# A nanobody against an ACT domain-containing protein from Oscillibacter

The target is an ACT domain-containing protein from Oscillibacter sp., and the sequence shown may be just one domain of it.

Target sequence: MVQPFNNMRSGRIITFYSLLKDKPGVLSTVLSLFAASGANILTINQSIPTNGCAAVTISAETSDMTVALDEMVERIISEREIIKFEILAG

The binder is a nanobody (VHH), numbered sequentially along its chain and not by an antibody scheme.

Starting sequence: EVQLVESGGGLVQTGDSLRLSCAASGSILSTNPVAWFRQAPGKQRELVARVFSSGGIEYADFAKVRFTISRDTAKQTVYLQMSSLRPEDTAVYYCAVILRGWKYWGQGTQVTVSS

In silico complex, binder last:
Amino acid sequence: MVQPFNNMRSGRIITFYSLLKDKPGVLSTVLSLFAASGANILTINQSIPTNGCAAVTISAETSDMTVALDEMVERIISEREIIKFEILAG
Amino acid sequence: EVQLVESGGGLVQTGDSLRLSCAASGSILSTNPVAWFRQAPGKQRELVARVFSSGGIEYADFAKVRFTISRDTAKQTVYLQMSSLRPEDTAVYYCAVILRGWKYWGQGTQVTVSS
Repeated sequence: MVQPFNNMRSGRIITFYSLLKDKPGVLSTVLSLFAASGANILTINQSIPTNGCAAVTISAETSDMTVALDEMVERIISEREIIKFEILAG
Repeated sequence: EVQLVESGGGLVQTGDSLRLSCAASGSILSTNPVAWFRQAPGKQRELVARVFSSGGIEYADFAKVRFTISRDTAKQTVYLQMSSLRPEDTAVYYCAVILRGWKYWGQGTQVTVSS
């Protein structure tokens, strides 16, 4: 019953890859930025940390986002403890 | 090869202006997101200003009035023009670029503002 004409609202699920320093609060900061952007997190998969870093894959519903997808990504990678953050092909 | 080199820091007086430069190797400062951060003694590194891939610019609240970020793609250089400097602006200033999902940092340049 939500049917935006331009397909930007078609229920797009996007998967993100992040490489985070393994410190308290780093993942929660990332998740807060998803929430602040209106992205609805569906899954979170975190690897066992190696060399003080953890790989985290996040899938989110993005159709109702309040900021551009690229802006959310750029805001997240700007956080001090984030080493890598990018969209995986979706 | 990603190399970023900050310059332009130094010792200045309260109220002075200073322009920081961040020079990059290659063409990495053409459209990639870039930012300035700073780290004061005993504090965490914090955002000062950034340019999104869209060309949009965002400043931290403390920087909105006094600092200006700009990019010169021909010179592959990003600038931070700082005005009305205060002792609390004393910090090491770092530039950063995002390339293919990775964040790269320069070595930093020290800014010291005496009262």

The site on the target runs from a helix (E71, V73, E74, R75, I77, S78) through a loop (E79, R80, I82) into a strand (I83 to I87), with L19 on another strand. In the starting design, the binder's CDR1 and CDR2 face the helix, its framework meets target S78 and R80, and its CDR3 reaches from the helix to the strand.

Nothing here rests on binding measurements: every structure and outcome is a prediction. Each design is made from the best design so far and compared with it.

## I98Y

I98Y, in CDR3, is predicted to be harmless, performing about as well as the starting design. The isoleucine rests against target I77, and the larger tyrosine touches both I77 and S78. Elsewhere, binder R50 stops packing against target R75, and binder K103 loses its hydrogen bond to the backbone of target S78. Gains and losses may simply cancel, and the change is not kept.

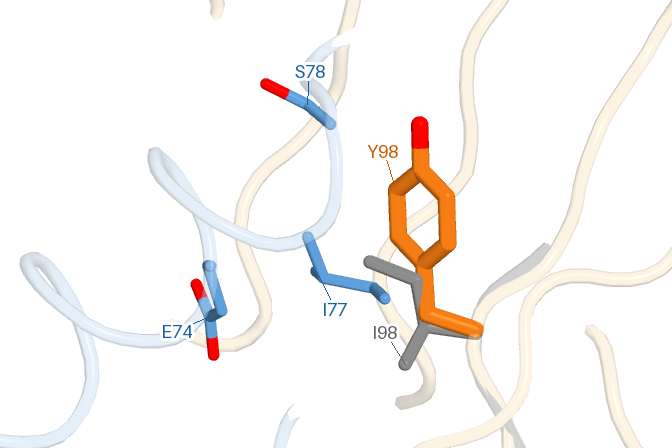
I98Y near target E74, I77 and S78, with the old side chain gray, the new one orange and target residues blue. Here and below, any dashes link polar atoms that lie close in one sampled model; some don't hold up in repeat predictions, and the text doesn't count them.

## F52M

F52M, in CDR2, is predicted to be harmful, so the phenylalanine stays. Its ring lies against target E71, E74 and R75, charged residues whose side chains also offer nonpolar stems to pack on. With methionine, the binder has no reliable modelled position on the target. A flexible chain, though hydrophobic, probably substitutes poorly for a flat, rigid ring.

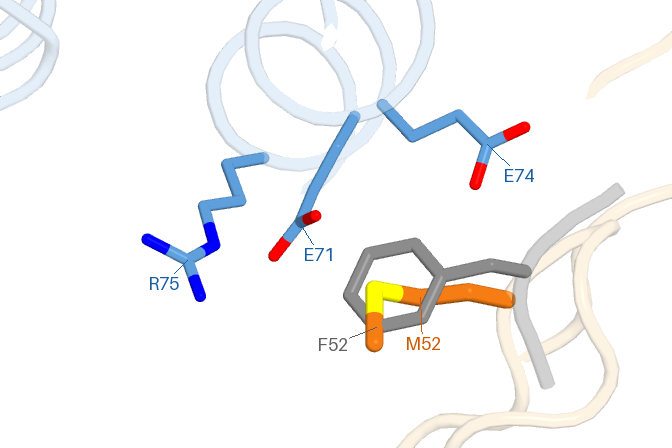
F52M beside target E71, E74 and R75.

## F52T

Threonine at the same position is predicted to be very harmful and is discarded. No dependable complex emerges, so there are no new contacts to examine. A short, branched side chain presumably cannot span target E71, E74 and R75 as the phenylalanine does.

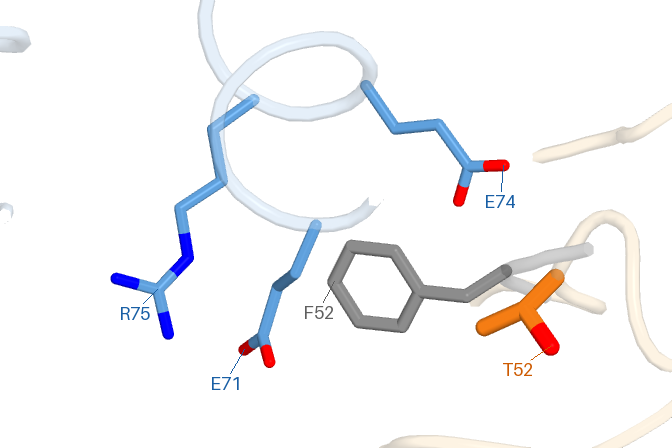
F52T with target E71, E74 and R75.

## I98N

I98N is predicted to be very harmful, and the isoleucine is retained. The change replaces a hydrophobic partner for target I77 with a small polar amide, and the binder's placement becomes uncertain. Since tyrosine is tolerated here, the position seems to need a substantial nonpolar surface more than one particular shape.

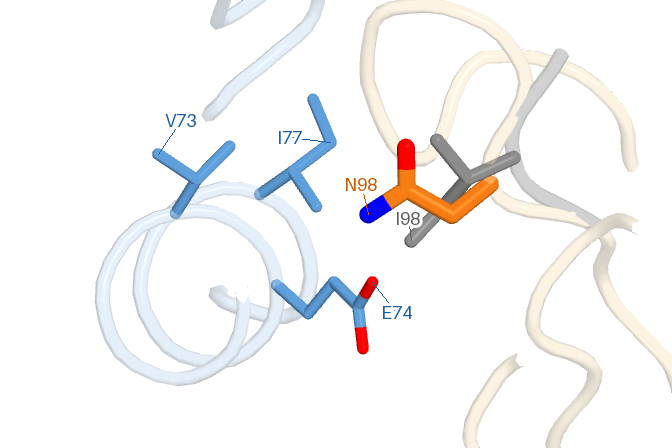
I98N, laid onto the earlier design's pose, near target V73, E74 and I77.

## F52Q/S53R

Together, these CDR2 changes are predicted to be very harmful, and neither is kept. Binder S53 hydrogen bonds to target E74 through both its backbone and its side chain, next to the ring of binder F52. Arginine might seem a natural partner for a glutamate, but this design yields no trustworthy binding geometry. The lost ring, the lost hydroxyl or the added bulk could each be responsible.

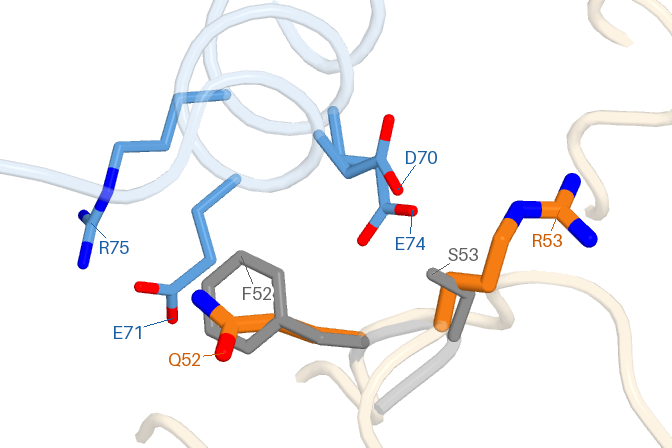
F52Q/S53R, laid onto the earlier design's pose, near target D70, E71, E74 and R75.

## F52W/K103Q

This pair of changes, in CDR2 and CDR3, is also predicted to be very harmful and is dropped. Binder K103 packs against target I77 and hydrogen bonds to the backbone of I77, S78, E79 and I82. A positive amino group suits the end of a helix, where backbone carbonyls are left exposed. Glutamine is shorter and uncharged, while tryptophan may be too large for the place that F52 occupies. The complex cannot be modelled with confidence, and the two effects cannot be separated.

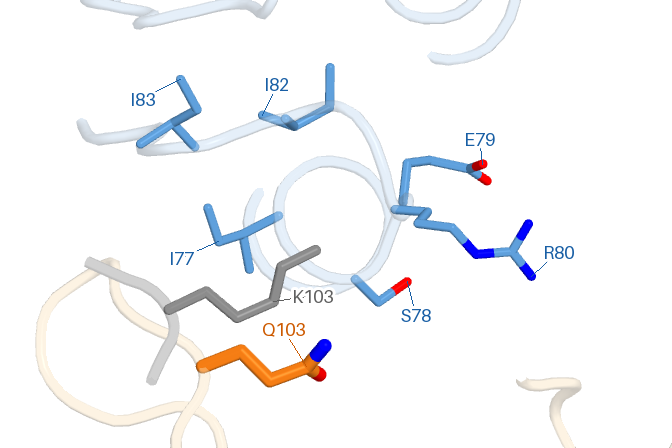
K103Q among target I77, S78, E79, R80, I82 and I83.

## R100S/G101D

The CDR3 pair R100S/G101D is predicted to do great harm, so it is set aside. Originally, the backbone of binder R100 hydrogen bonds to target K84, and that of binder G101 pairs with the backbone of target F85. Such bonds could in principle survive new side chains, yet no convincing complex is found. Aspartate may be repelled by target E86, or the loop may change shape, but neither change is tested alone.

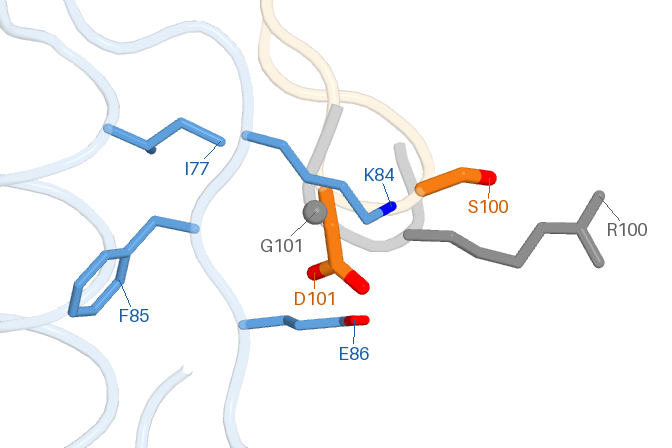
R100S/G101D near target I77, K84, F85 and E86.

## S53D

On its own, S53D is predicted to be very harmful, and the serine remains. The serine hydroxyl can donate a hydrogen bond to target E74, whereas a charged aspartate cannot. The binder no longer settles into a clear position, plausibly because a negative charge now faces E74, with target D70 also close by.

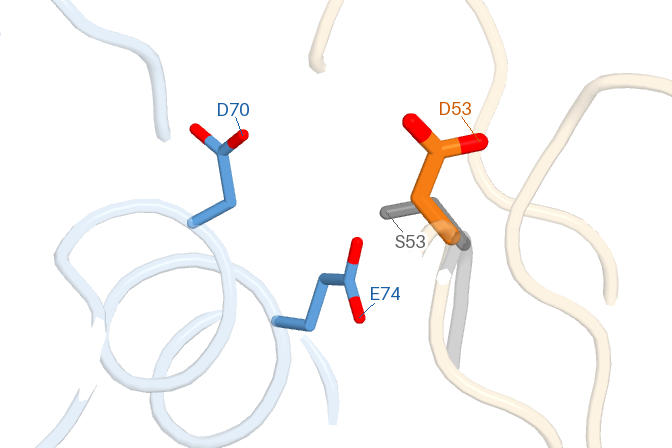
S53D beside target D70 and E74.

## F52H

Histidine in place of F52 is predicted to be very harmful and is not adopted. It preserves a flat ring, but a smaller and more polar one, and the model offers no reliable replacement for the packing against target E71, E74 and R75. Taken with methionine and threonine, this suggests that size, shape and hydrophobicity all count here.

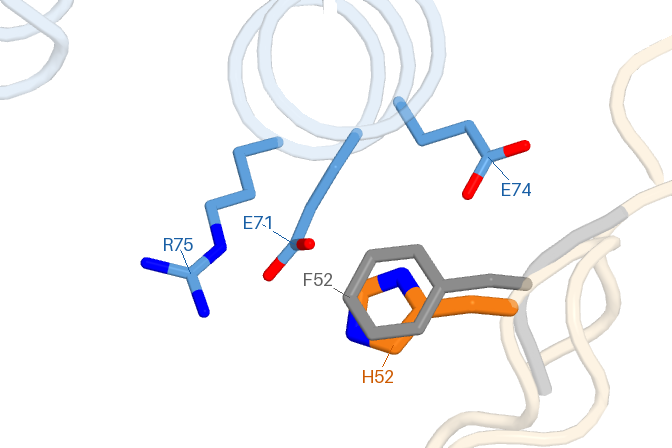
F52H against target E71, E74 and R75.

## P33F

P33F, in CDR1, is predicted to be helpful and gives a new best design so far. Like the proline, the phenylalanine packs against target E74, and binder I98 now reaches E74 as well. The larger ring may fill the space beside the helix more completely. That would have to outweigh the loss of the hydrogen bonds from binder R100 to target K84 and from binder K103 to the backbone of target S78.

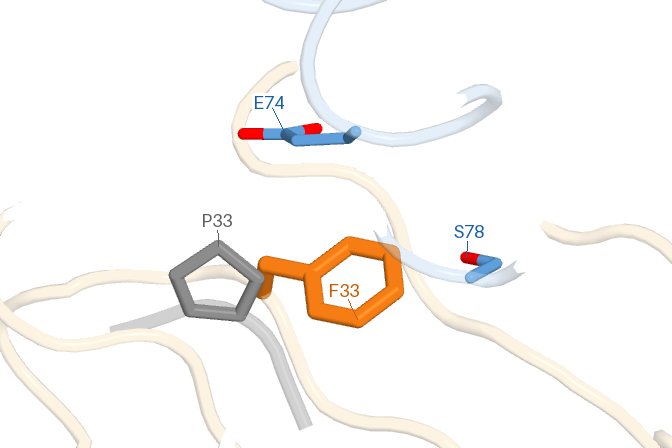
P33F near target E74 and S78.

## R50Y

In CDR2, R50Y is predicted to be very harmful, and the arginine is kept. Binder R50 looks unfavorable at first because its positive charge is close to target R75. However, it also packs against the helix and hydrogen bonds to target S78, whereas the tyrosine only grazes R75. Those interactions appear to be worth more than relief from the repulsion.

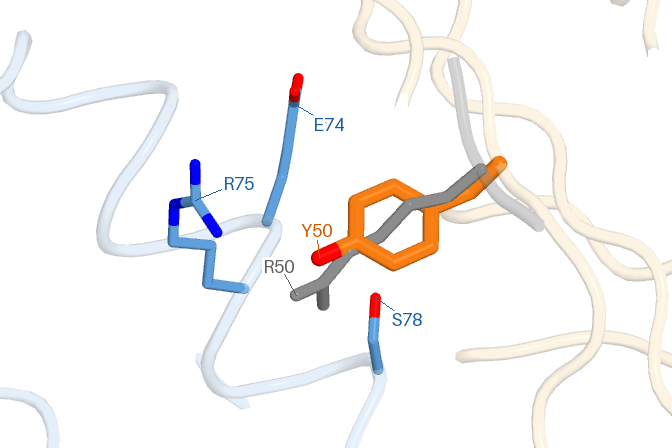
R50Y with target E74, R75 and S78.

## I98Y/L99Y

These neighboring CDR3 changes are predicted to be very helpful, and both join P33F in the best design so far. I98 touches target E74 and I77, while Y98 packs against V73, I77 and F85 and hydrogen bonds to the backbone of F85. Tyrosine can thus bridge helix and strand, pairing a nonpolar ring with a polar tip. Binder F33 also gains contact with target I77.

Position 99 makes no consistent contact with the target as either leucine or tyrosine, so any effect it has is probably indirect. I98Y alone brings no gain in the starting design, and the difference here could come from F33, Y99 or both.

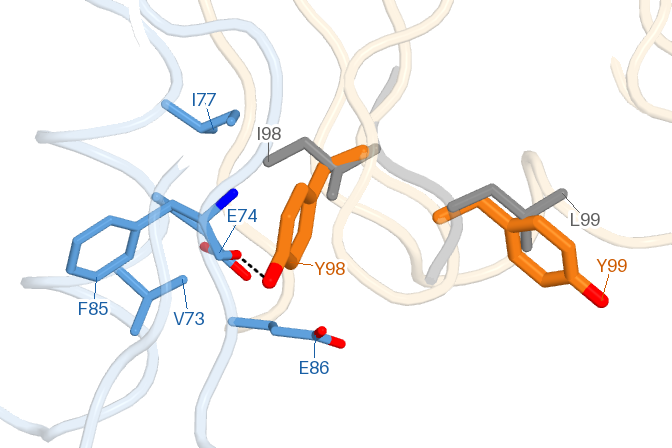
I98Y/L99Y near target V73, E74, I77, F85 and E86.

## S53Y/G101F

S53Y/G101F, spanning CDR2 and CDR3, is predicted to be very harmful, and both changes are discarded. F101 keeps the glycine's backbone pairing with target F85 and adds packing against K84, F85 and E86. Y53 keeps the backbone hydrogen bond to target E74 but loses the one made by the serine side chain. The contacts point to position 53 as the likelier problem, consistent with S53D, though this pair cannot establish it.

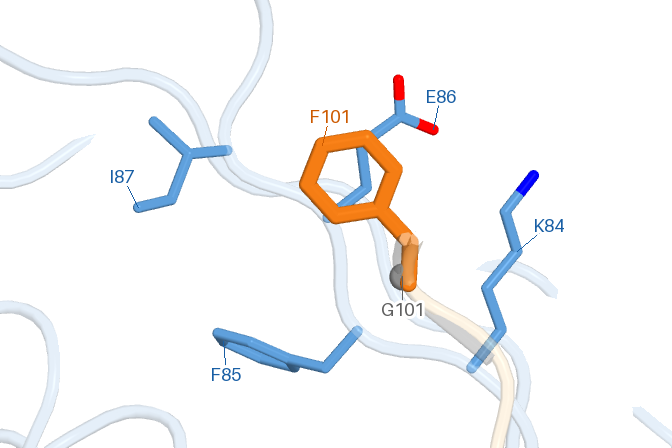
G101F beside target K84, F85, E86 and I87.

## G101W

Made alone, G101W is predicted to be helpful and is carried into the best design so far. The backbone pairing with target F85 survives, and the indole ring lies across K84, F85, E86 and I87, a surface that glycine has no side chain to cover. Binder Y98 also gains contact with target E74. The added packing probably explains the benefit, and it strengthens the suspicion that S53Y is the costly partner of G101F.

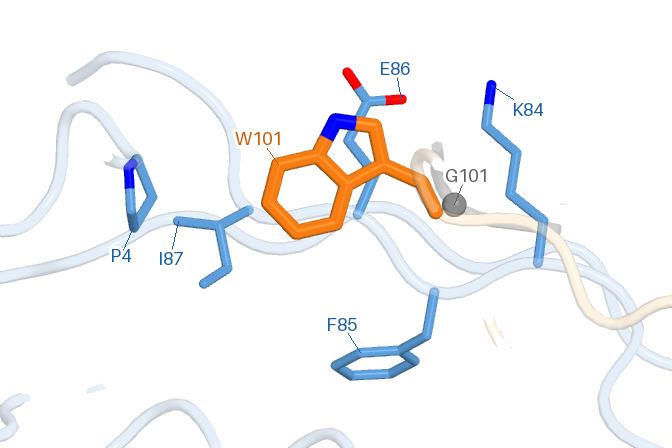
G101W with target P4, K84, F85, E86 and I87.

## R50M/F52S

This CDR2 pair is predicted to be very harmful and is not retained. R50 at this stage both packs against and hydrogen bonds to target S78, which methionine only brushes. Serine reduces the broad contact of F52 with target E71, E74 and R75 to a glancing one with E74, and binder Y98 loses E74 too. Both changes appear to loosen the hold on the helix, in line with earlier single changes at these positions.

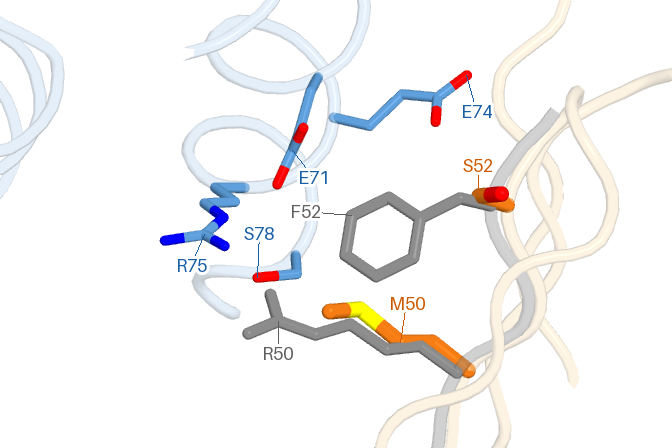
R50M/F52S near target E71, E74, R75 and S78.

## R50H/Y98I

Changing CDR2 and CDR3 with R50H/Y98I is predicted to be very harmful, leaving the best design so far unchanged. Histidine scarcely reaches target S78 and lacks the arginine's hydrogen bond. The restored isoleucine still touches target E74 and I77 but gives up V73 and the hydrogen bond to the F85 backbone. Binder F33 loses target I77, while binder W101 picks up V73. Either change could account for much of the damage.

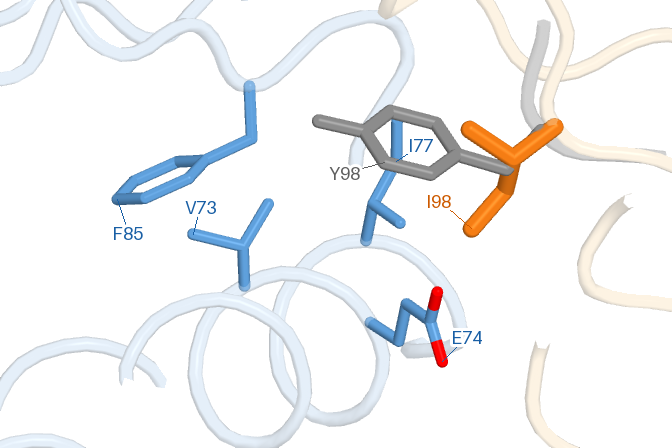
Y98I near target V73, E74, I77 and F85.

## The complex with P33F/I98Y/L99Y/G101W

The best design overall carries P33F/I98Y/L99Y/G101W. It is predicted to be far better than the starting design, and its interface is modelled with confidence.

Final sequence: EVQLVESGGGLVQTGDSLRLSCAASGSILSTNFVAWFRQAPGKQRELVARVFSSGGIEYADFAKVRFTISRDTAKQTVYLQMSSLRPEDTAVYYCAVYYRWWKYWGQGTQVTVSS

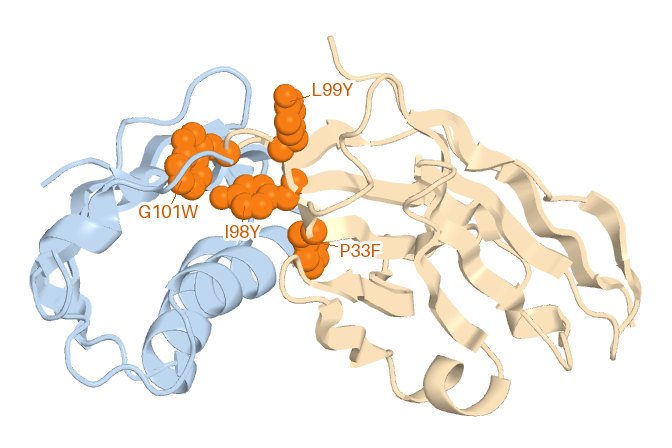
The whole final complex, with the target pale blue, the binder pale orange and side chains that differ from the start as orange spheres.

## What this target wants from a binder

Along the target helix, the predictions favor aromatic packing supported by well-placed hydrogen bonds. Binder F33 covers target E74, I77 and S78, and binder F52 covers E71, E74 and R75. Beside them, the small hydroxyl side chain of binder S53 engages target E74, and the long, polar binder R50 reaches target S78 despite the nearby like charge.

Toward the strand, the predictions favor large aromatic residues in CDR3. Binder Y98, in the company of F33 and Y99, links the helix to target F85, and binder W101 covers the strand while preserving backbone pairing.

Other positions contribute in the model but are never changed alone. Binder K103 bonds to the target backbone at the end of the helix, W102 packs against target L19, I83 and K84, and E58 forms a salt bridge with target R75. In the framework, F37 meets target S78, while Q44 and R45 hold target R80.

The predictions argue against a smaller, more flexible or more polar residue at binder position 52, an acidic residue at 53, a small polar one at 98, and replacing R50 merely to remove its charge. Bulky residues at 53, aspartate at 101 and loss of K103 are also suspect, although that evidence comes only from paired changes.